The target is pyridoxamine 5'-phosphate oxidase from Eubacteriales, and the binder is a 92-residue minibinder.

Target sequence: MSVILSEEIRRALADPGTVRAVSTVGKDGDPHIAFKQSLRLRRDGNLEYDEGIETSQTNKNLVYSIWFGKTVSISLFTPDRRSYNIVGRPLRVLIAGREFRTHYTAAREERGDIDLAAVWVIEPVATCEQSFDKRRVEEEAAHPLLQHLDRLTVTGQ

Starting binder: MRLGELLWEVPEEKPDLRFKAARKVLREMKSGDVKSPAFFEAFLIALRQALADSGRDDYRRFRDALFKAEEPGSFEERVDMIEEFLDELLSS

Co-folded model of the target and the binder:
């Protein structure tokens, strides 16, 4: 079941300084993570990224994930230290046709003499706020008994 | 045995067995045991990767044929095209 990405996450995806990582698991069950800086929001609300390496472990793991119904994990980290996780379901992969050709041309115009093996389309299915400053404040508010060690000696409550 | 597991169970150092497994998977899709268009797209990448892993010149030919298509044909037309490709590959 897809989710609508929050405004905060949309702004993170729009920021070219955001670090974008995709974590996948394949046949061997080992987690693999790679930076996919082309990750972007589509008009239909799904995510997509350009895979430039045919034999990359990410590409192989995504094929496995579609075939066996596995999800992937996406991490976003912004220059101002905001952090978000997106659980994604690989939905489609573009390897030919008009939409793929458009992306192929755009990638070469932007990056020069590079190849484009595939464009992966990923459906967001869950999100998690992970920014430390925000999580810390939320924890303190929701769990007042989880105080800093230095504060426990003065409450006696 | 699940249909897709045939492709992942054959060792990569035995490319003819992988291509025979791929043809079997394709024929099962043709017979109406197709899960979704996304499965077919993933199958095509898996086949492409098998060709690349084996070092076969057919990788370039396969990818070029797909890239030159402006729009994919019907599912049945695409399955037939890939089946012909695999038949040629296995007969050589």
């Amino acid at each position: 079941m897809s989710v609508i990405l929050s405004e905060e996450i949309r702004r993170a995806l729009a920021d070219p300084g955001t670090v974008r990582a995709v974590s996948t698991v394949g046949k061997d069950g080992d987690p693999h993570i790679a930076f996919k800086q082309s990750l972007r929001l589509r008009r239909d609300g799904n995510l997509e990224y350009d895979e430039g390496i045919e034999t990359s472990q990410t590409n192989k793991n995504l094929v496995y994930s579609i075939w066996f119904g596995k999800t992937v994990s996406i991490s976003l980290f912004t220059p101002d230290r905001r952090s978000y996780n997106i659980v994604g379901r690989p939905l489609r992969v573009l390897i030919a046709g008009r939409e793929f050709r458009t992306h192929y041309t755009a990638a070469r115009e932007e990056r020069g003499d590079i190849d484009l093996a595939a464009v992966w389309v990923i459906e967001p299915v869950a999100t998690c706020e992970q920014s430390f400053d925000k999580r810390r404040v939320e924890e303190e508010a929701a769990h007042p008994l989880l105080q800093h060690l230095d504060r426990l000696t003065v409450t006696g409550q | 045995m699940r249909l897709g597991e045939l492709l992942w169970e054959v060792p990569e150092e035995k490319p003819d067995l992988r291509f025979k497994a791929a043809r079997k998977v394709l024929r099962e899709m043709k017979s109406g045991d197709v899960k979704s268009p996304a499965f077919f797209e993933a199958f095509l990448i898996a086949l492409r990767q098998a060709l690349a892993d084996s070092g076969r010149d057919d990788y370039r030919r396969f990818r070029d044929a797909l890239f030159k298509a402006e729009e994919p044909g019907s599912f049945e037309e695409r399955v037939d095209m890939i089946e012909e490709f695999l038949d040629e590959l296995l007969s050589s």

Every structure and every binding change described here comes from a structure prediction model's confidence in the interface, and none has been measured in the lab.

The first variant carries Trp8Tyr and Glu83Ile. Following these edits, the binder–target complex shows improved predicted binding. Position 8 is on the binder's first helix, where Trp8 lies against the target's Val63, Tyr64, Trp67 and Phe68 and its backbone hydrogen-bonds to Lys27. Tyr8 gives up that hydrogen bond and Val63 but keeps the aromatic neighbors and now touches Lys27. The smaller, more polar ring may suit this mixed patch better, though the contacts alone don't settle it. Residue 83, on helix 5, has no steady target contact before or after. Both edits are carried forward.

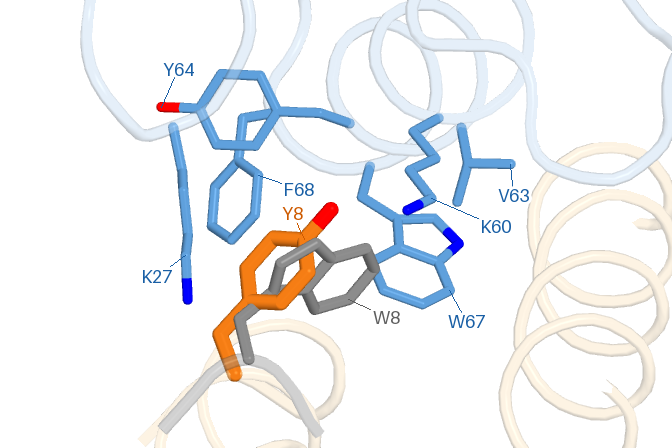
Trp8Tyr in close-up, with the old side chain gray, the new one orange and target residues including Lys27, Tyr64, Trp67 and Phe68 blue. In every panel, a dashed line is a polar contact in that particular model; the discussion ignores those that don't recur across predictions.

Next come three helix 3 edits: Phe39Ala, Ile45Leu and Ala46Val. If they are applied to the binder, binding is predicted to go up. Ala39 loses the phenyl contact with the target's Trp67 but keeps its backbone hydrogen bond there. Leu45 narrows its contacts from Val63, Val93, Ile95 and Trp120 to Ile95 alone, while Val46 touches both Val63 and Trp67, where Ala46 reached only Trp67. On helix 4, the binder's Leu66 now contacts Ile95 and Ala96 and pairs backbone to backbone with Gly97. Val46's added greasy surface probably helps, but the three edits can't be separated. All are carried forward.

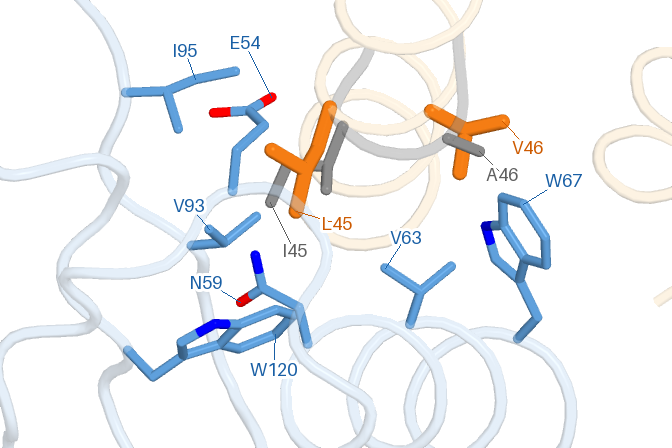
Ile45Leu and Ala46Val in close-up, near the target's Val63, Trp67, Ile95 and Trp120.

Gly4Ala, Lys14Pro and Phe67Asp are combined next. Engineered into the parent, they are predicted to loosen binding to the target greatly. In the parent, Phe67 on helix 4 rests against the target's Phe100, Arg101 and Tyr104, and its backbone hydrogen-bonds to Arg101. Asp67 instead forms a salt bridge with Arg101 and a side-chain hydrogen bond to Gly97's backbone. A small charged group probably can't replace the aromatic surface lost beside Phe100 and Tyr104. Ala4, on helix 1, gains contact with Trp67 and Phe68, and residue 14, in a loop, touches nothing steadily. The parent stays.

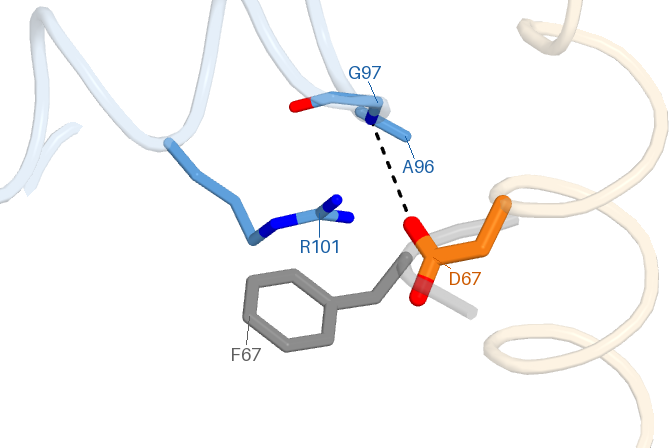
Phe67Asp near the target's Ala96, Gly97 and Arg101, with the old binder laid onto the new pose.

Phe62Tyr, Phe67Asp and Val79Ala may render the binder much less potent than the parent at binding the target, according to the model. Residues 62 and 79, on helices 4 and 5, make no steady target contact in either version. Asp67 only grazes Ala96 and Gly97, without the salt bridge to Arg101 seen in the previous variant, and the contacts with Phe100 and Tyr104 are gone. Tyr59, also on helix 4, lets go of the target's Glu54. Loss of the aromatic ring at 67 is the likeliest reason, though the other edits aren't ruled out. The parent is unchanged.

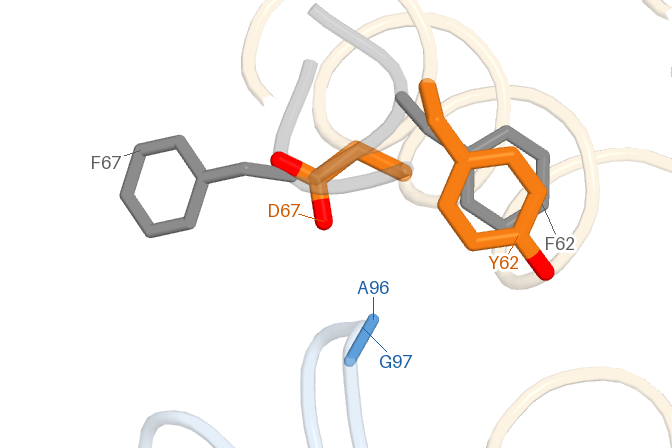
Phe67Asp and Phe62Tyr near the target's Ala96 and Gly97, with the old binder laid onto the new pose.

The next variant has Val46Ile and Arg48Glu on helix 3 and Leu66Phe on helix 4. Following these edits, the complex shows badly impaired predicted binding. Arg48 holds the target's Glu54 in a salt bridge and hydrogen-bonds through its side chain to Ala117's backbone; Glu48 puts a second negative charge near Glu54, and that repulsion probably hurts. Ile46 keeps Val63 but loses Trp67. Phe66 has only light contact with Ala96, without Leu66's hold on Ile95 or its backbone pairing with Gly97. Each change could contribute, and the parent stays.

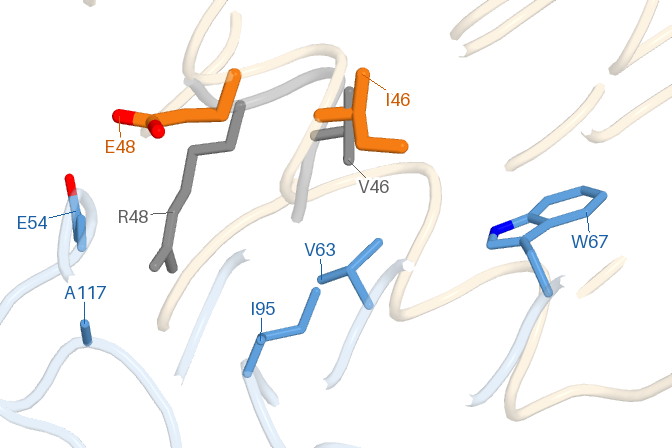
Arg48Glu and Val46Ile in close-up, near the target's Glu54, Val63, Trp67 and Ala117.

Gly4Ala on helix 1 is then paired with Leu44Phe on helix 3. If both are applied to the binder, binding is predicted to go down sharply. In the parent these residues have only slight contact with the target, Gly4 with Trp67 and Leu44 with Ile95. The model no longer settles on a trustworthy placement for the variant, so its new contacts can't be read. Added bulk at one or both sites may be poorly tolerated, but nothing here shows which. Neither edit is kept.

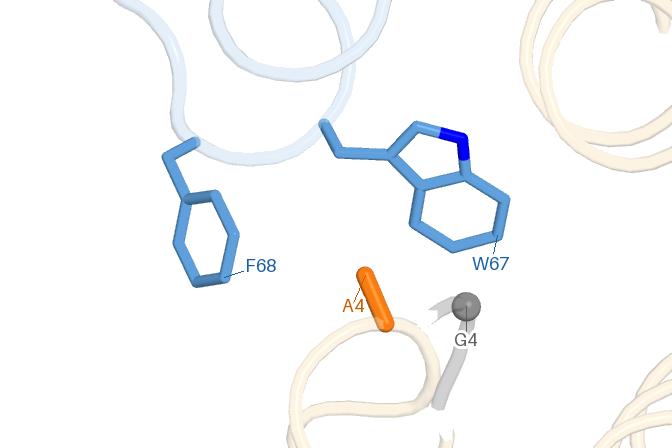
Gly4Ala in close-up, near the target's Trp67 and Phe68.

Ala39Glu and Arg63Lys come next. Engineered into the parent, the pair is predicted to loosen binding greatly. On helix 3, Glu39 rests against the target's Trp67 and loses the backbone hydrogen bond Ala39 made to it. On helix 4, Lys63 keeps the salt bridge to Asp115 but not Arg63's side-chain hydrogen bond to the backbone of Leu116. A negative charge set against a large aromatic ring is probably unfavorable, but the lysine may share the blame. The parent stays.

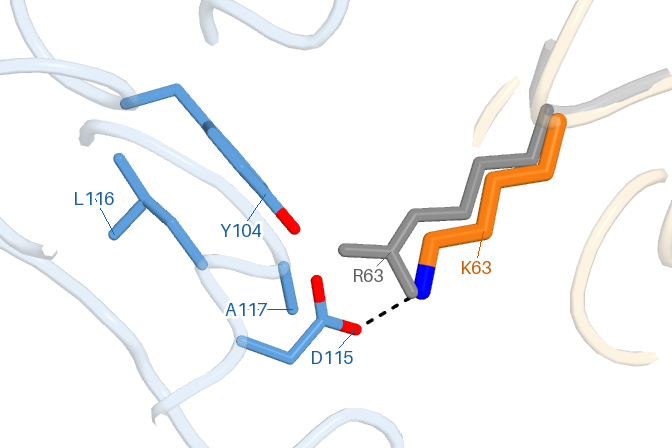
Arg63Lys in close-up, near the target's Tyr104, Asp115, Leu116 and Ala117.

The next combination is Gly4Ala, Ala38Ser and Glu41His. These edits may render the binder far less potent than the parent, by the model's estimate. On helix 3 of the parent, Ala38 contacts the target's Ile66, while Glu41 forms a salt bridge with Arg92, hydrogen-bonds through its side chain to Val93's backbone and touches Val93. The model finds no reliable pose for the variant, so the replacements can't be followed. Losing Glu41's negative charge opposite Arg92 is a plausible cause, not an isolated one. The parent is unchanged.

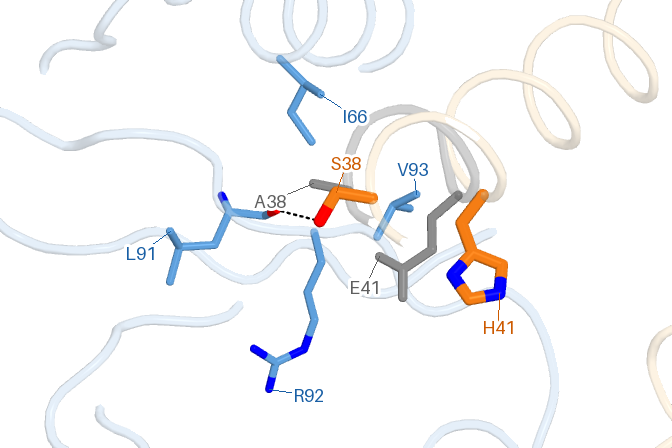
Glu41His and Ala38Ser in close-up, near the target's Ile66, Leu91, Arg92 and Val93.

Three helix 3 edits follow: Ala38Gln, Ala39Leu and Val46Leu. With them in place, the complex shows severely impaired predicted binding. Gln38 leaves Ile66 for the target's Leu91 and Arg92. Leu39 lies against Trp67 in place of Ala39's backbone hydrogen bond, and Leu46 keeps Val63 but loses Trp67. Glu41, though unedited, loses both its salt bridge to Arg92 and its hydrogen bond to Val93's backbone. The larger side chains may crowd this face of the helix, with no way to say which matters most. None is kept.

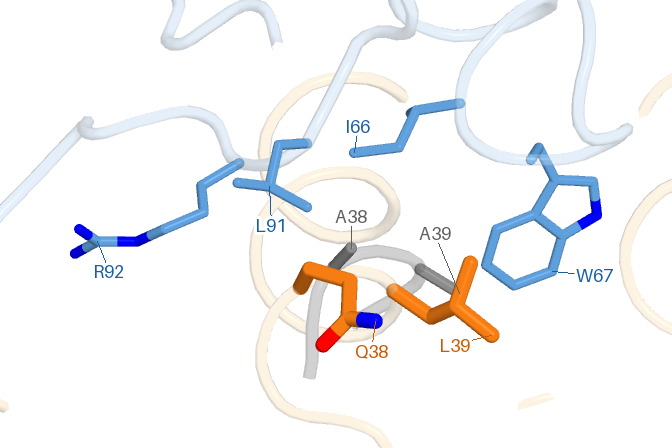
Ala38Gln and Ala39Leu in close-up, near the target's Ile66, Trp67, Leu91 and Arg92.

On helix 4, Tyr59Asn, Arg63Trp and Phe67Leu are made together. If they are applied to the binder, binding is predicted to drop steeply. The parent's Tyr59 hydrogen-bonds to and touches the target's Glu54, Arg63 bridges Asp115 and reaches Leu116's backbone, and Phe67 sits against Phe100, Arg101 and Tyr104. The variant has no dependable pose to compare. Replacing Arg63 with tryptophan removes the positive charge that pairs with Asp115, which probably costs something, but three contact residues change at once. The parent stays.

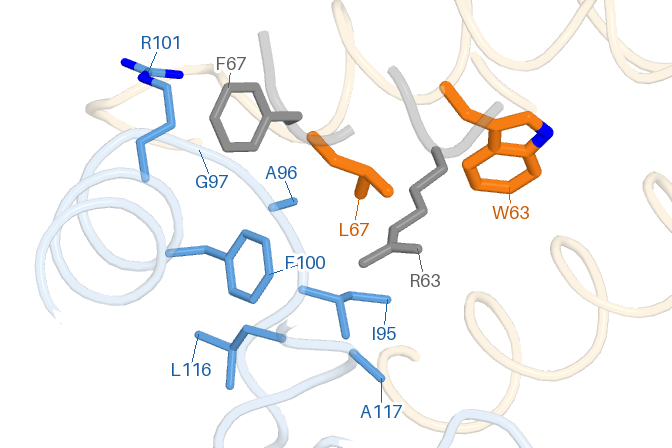
Phe67Leu and Arg63Trp near target residues including Phe100, Arg101 and Leu116, with the variant laid onto the earlier design's pose.

Glu41Tyr and Phe67Asp are tried as a pair. Engineered into the parent, they are predicted to loosen binding severely. Glu41Tyr takes away the negative charge that faces the target's Arg92, and Phe67Asp takes away the ring beside Phe100 and Tyr104. Both losses probably count, but the model doesn't place the variant with confidence, so their shares can't be judged. Neither edit is carried forward.

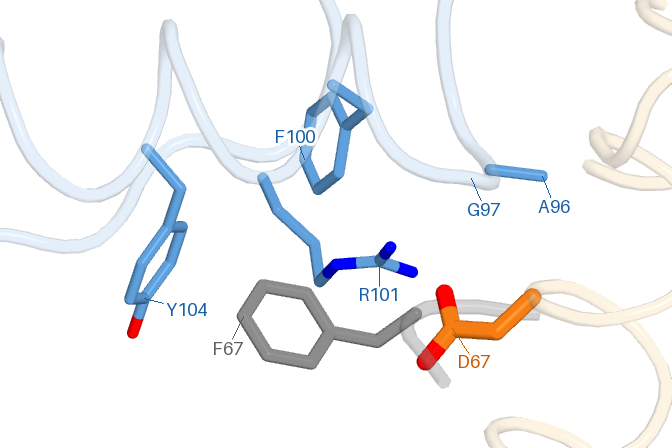
Phe67Asp near the target's Phe100, Arg101 and Tyr104, with the variant laid onto the earlier design's pose.

Ala38Met and Arg63His make up the next variant. They may render the binder much less potent than the parent, the model suggests. Met38 moves off the target's Ile66 and onto Leu91 and Arg92, the same shift seen with Gln38. His63 has no steady contact, so the salt bridge to Asp115 and the hydrogen bond to Leu116's backbone both vanish. Tyr59 also loses Glu54. Histidine, shorter than arginine and usually uncharged, is probably a poor stand-in at 63, though Met38 may add to the damage. The parent stays.

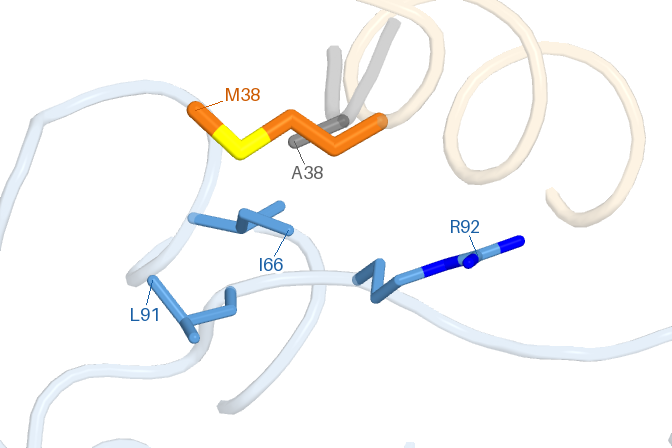
Ala38Met in close-up, near the target's Ile66, Leu91 and Arg92.

Pro37Leu, Phe43Leu and Arg48Ala, all on helix 3, are combined next. Following these edits, the complex shows improved predicted binding. Leu37 gains contact with the target's Arg92, Leu43 still covers Trp67 as Phe43 did, and Ala48 only brushes Glu54, without Arg48's salt bridge. Tyr8 regains the backbone hydrogen bond to Lys27 and adds a side-chain one to Tyr64's backbone. Arg63 leaves Asp115 and now bridges Glu54 while hydrogen-bonding to Ala117's backbone. Removing Arg48 may free Glu54 for Arg63, but the gain belongs to the set. All three edits are carried forward.

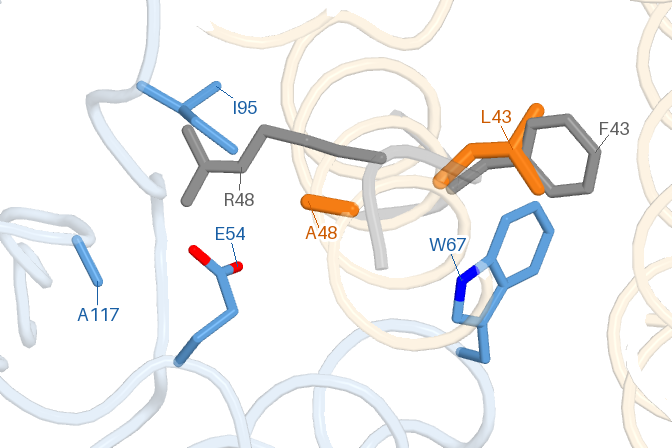
Arg48Ala and Phe43Leu in close-up, near the target's Glu54, Trp67, Ile95 and Ala117.

Against this new parent, Leu44Phe and Arg63His are tried. If both are applied to the binder, binding is predicted to fall heavily. Phe44 stays against the target's Ile95, as Leu44 does. His63 barely reaches Ile95, losing the salt bridge to Glu54 and the hydrogen bond to Ala117's backbone. The missing positive charge at 63 is the likelier cause, but Phe44 isn't cleared. The parent stays.

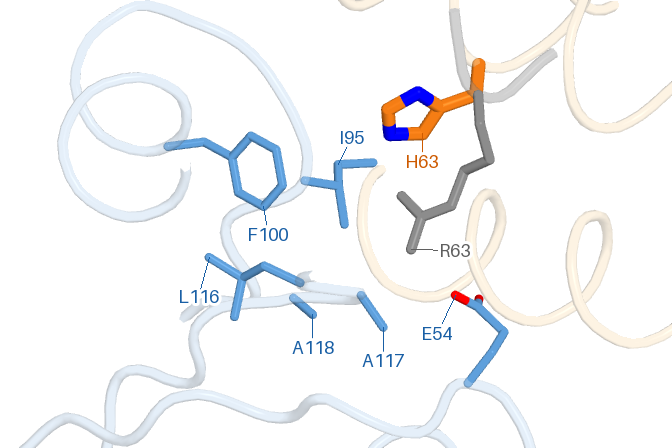
Arg63His in close-up, near the target's Glu54, Ile95, Leu116 and Ala117.

Pro11Ser, Ala38Gly and Phe67Asp come together next. Engineered into the parent, they are predicted to loosen binding plainly. Ser11, in a loop, has no steady contact. Gly38 makes only glancing contact with the target's Ile66 and nearby strand residues, and Asp67 just grazes Ala96. Tyr8 loses both of its hydrogen bonds. The lost aromatic surface at 67 probably matters, with Gly38 a possible contributor. The parent is unchanged.

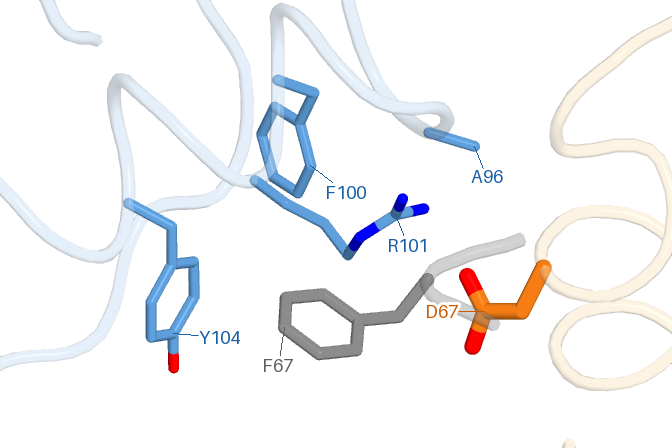
Phe67Asp in close-up, near the target's Ala96, Phe100, Arg101 and Tyr104.

Pro11Ser, Phe62Tyr and Phe67Asp form the next set. They may render the binder plainly less potent than the parent, as modelled. Here Ser11's backbone hydrogen-bonds to the target's Lys27, Glu12 adds a salt bridge to the same lysine, and Asp67 bridges Arg101. Tyr62 still touches nothing. These polar gains apparently don't make up for Phe67's lost contacts with Phe100 and Tyr104, or for Tyr8's two lost hydrogen bonds. The parent stays.

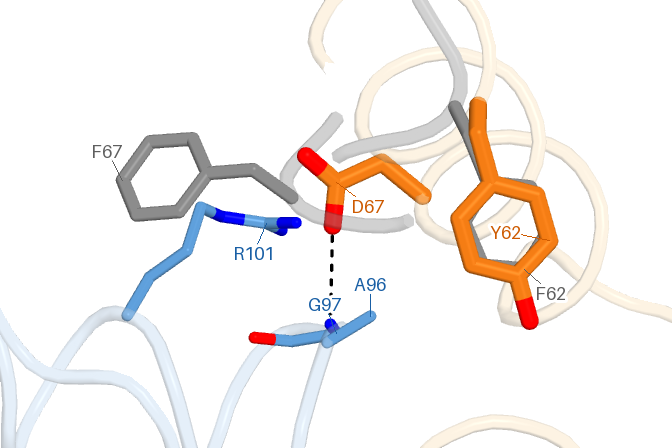
Phe67Asp and Phe62Tyr near the target's Ala96, Gly97 and Arg101, with the old binder laid onto the new pose.

Tyr8Trp, Pro11Ser and Phe67Asp are then combined. Following these edits, the complex shows strongly impaired predicted binding. Trp8 still covers the target's Tyr64, Trp67 and Phe68 and touches Lys27, but both of Tyr8's hydrogen bonds are gone. Ser11 contacts Trp67, while Asp67 bridges Arg101 and hydrogen-bonds to Gly97's backbone. Extra aromatic bulk at 8 probably doesn't repay the lost polar contacts, although Asp67 clouds the comparison. None of these edits is kept.

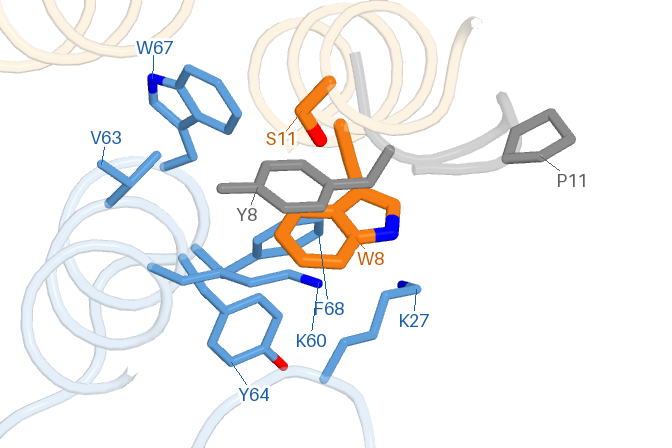
Tyr8Trp and Pro11Ser in close-up, near the target's Lys27, Tyr64, Trp67 and Phe68.

The best design is therefore the parent that carries Trp8Tyr, Pro37Leu, Phe39Ala, Phe43Leu, Ile45Leu, Ala46Val, Arg48Ala and Glu83Ile, and it is predicted to bind far better than the starting binder.

Final binder: MRLGELLYEVPEEKPDLRFKAARKVLREMKSGDVKSLAAFEALLLVLAQALADSGRDDYRRFRDALFKAEEPGSFEERVDMIIEFLDELLSS

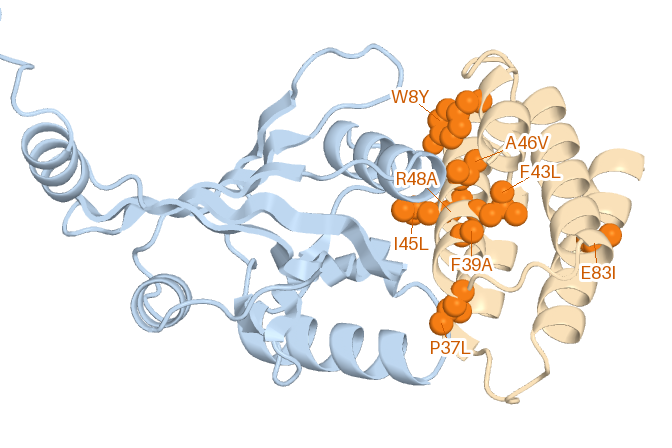
The whole final complex, with the target pale blue, the binder pale orange and the side chains that differ from the start shown as orange spheres.

For this target, the predictions favor a binder that covers the exposed Trp67 with modest greasy side chains, such as Leu3, Leu7 and Leu43, and places Tyr8 where it can meet both the aromatic residues and Lys27. Position 38 favors alanine: serine, glutamine, methionine and glycine all appear only in losing variants, though never alone. Position 39 also seems to want a small residue, and 46 a valine. Leu44, Leu45 and Leu66 suit the greasy surface around Ile95.

Charge matters at fewer places. Glu41 fits opposite Arg92, and Arg63 fits near the acidic Glu54 and Asp115; lysine, histidine and tryptophan at 63 all accompany large predicted losses. Tyr59 supports the contact with Glu54. Position 48 can apparently do without arginine, but glutamate there sets like charges together.

The most consistent warning concerns position 67. Every variant with Phe67Asp is predicted to bind worse, even when the aspartate bridges Arg101, and the one with Phe67Leu does too. None tests the position alone, but the predictions favor keeping an aromatic side chain against Phe100, Arg101 and Tyr104.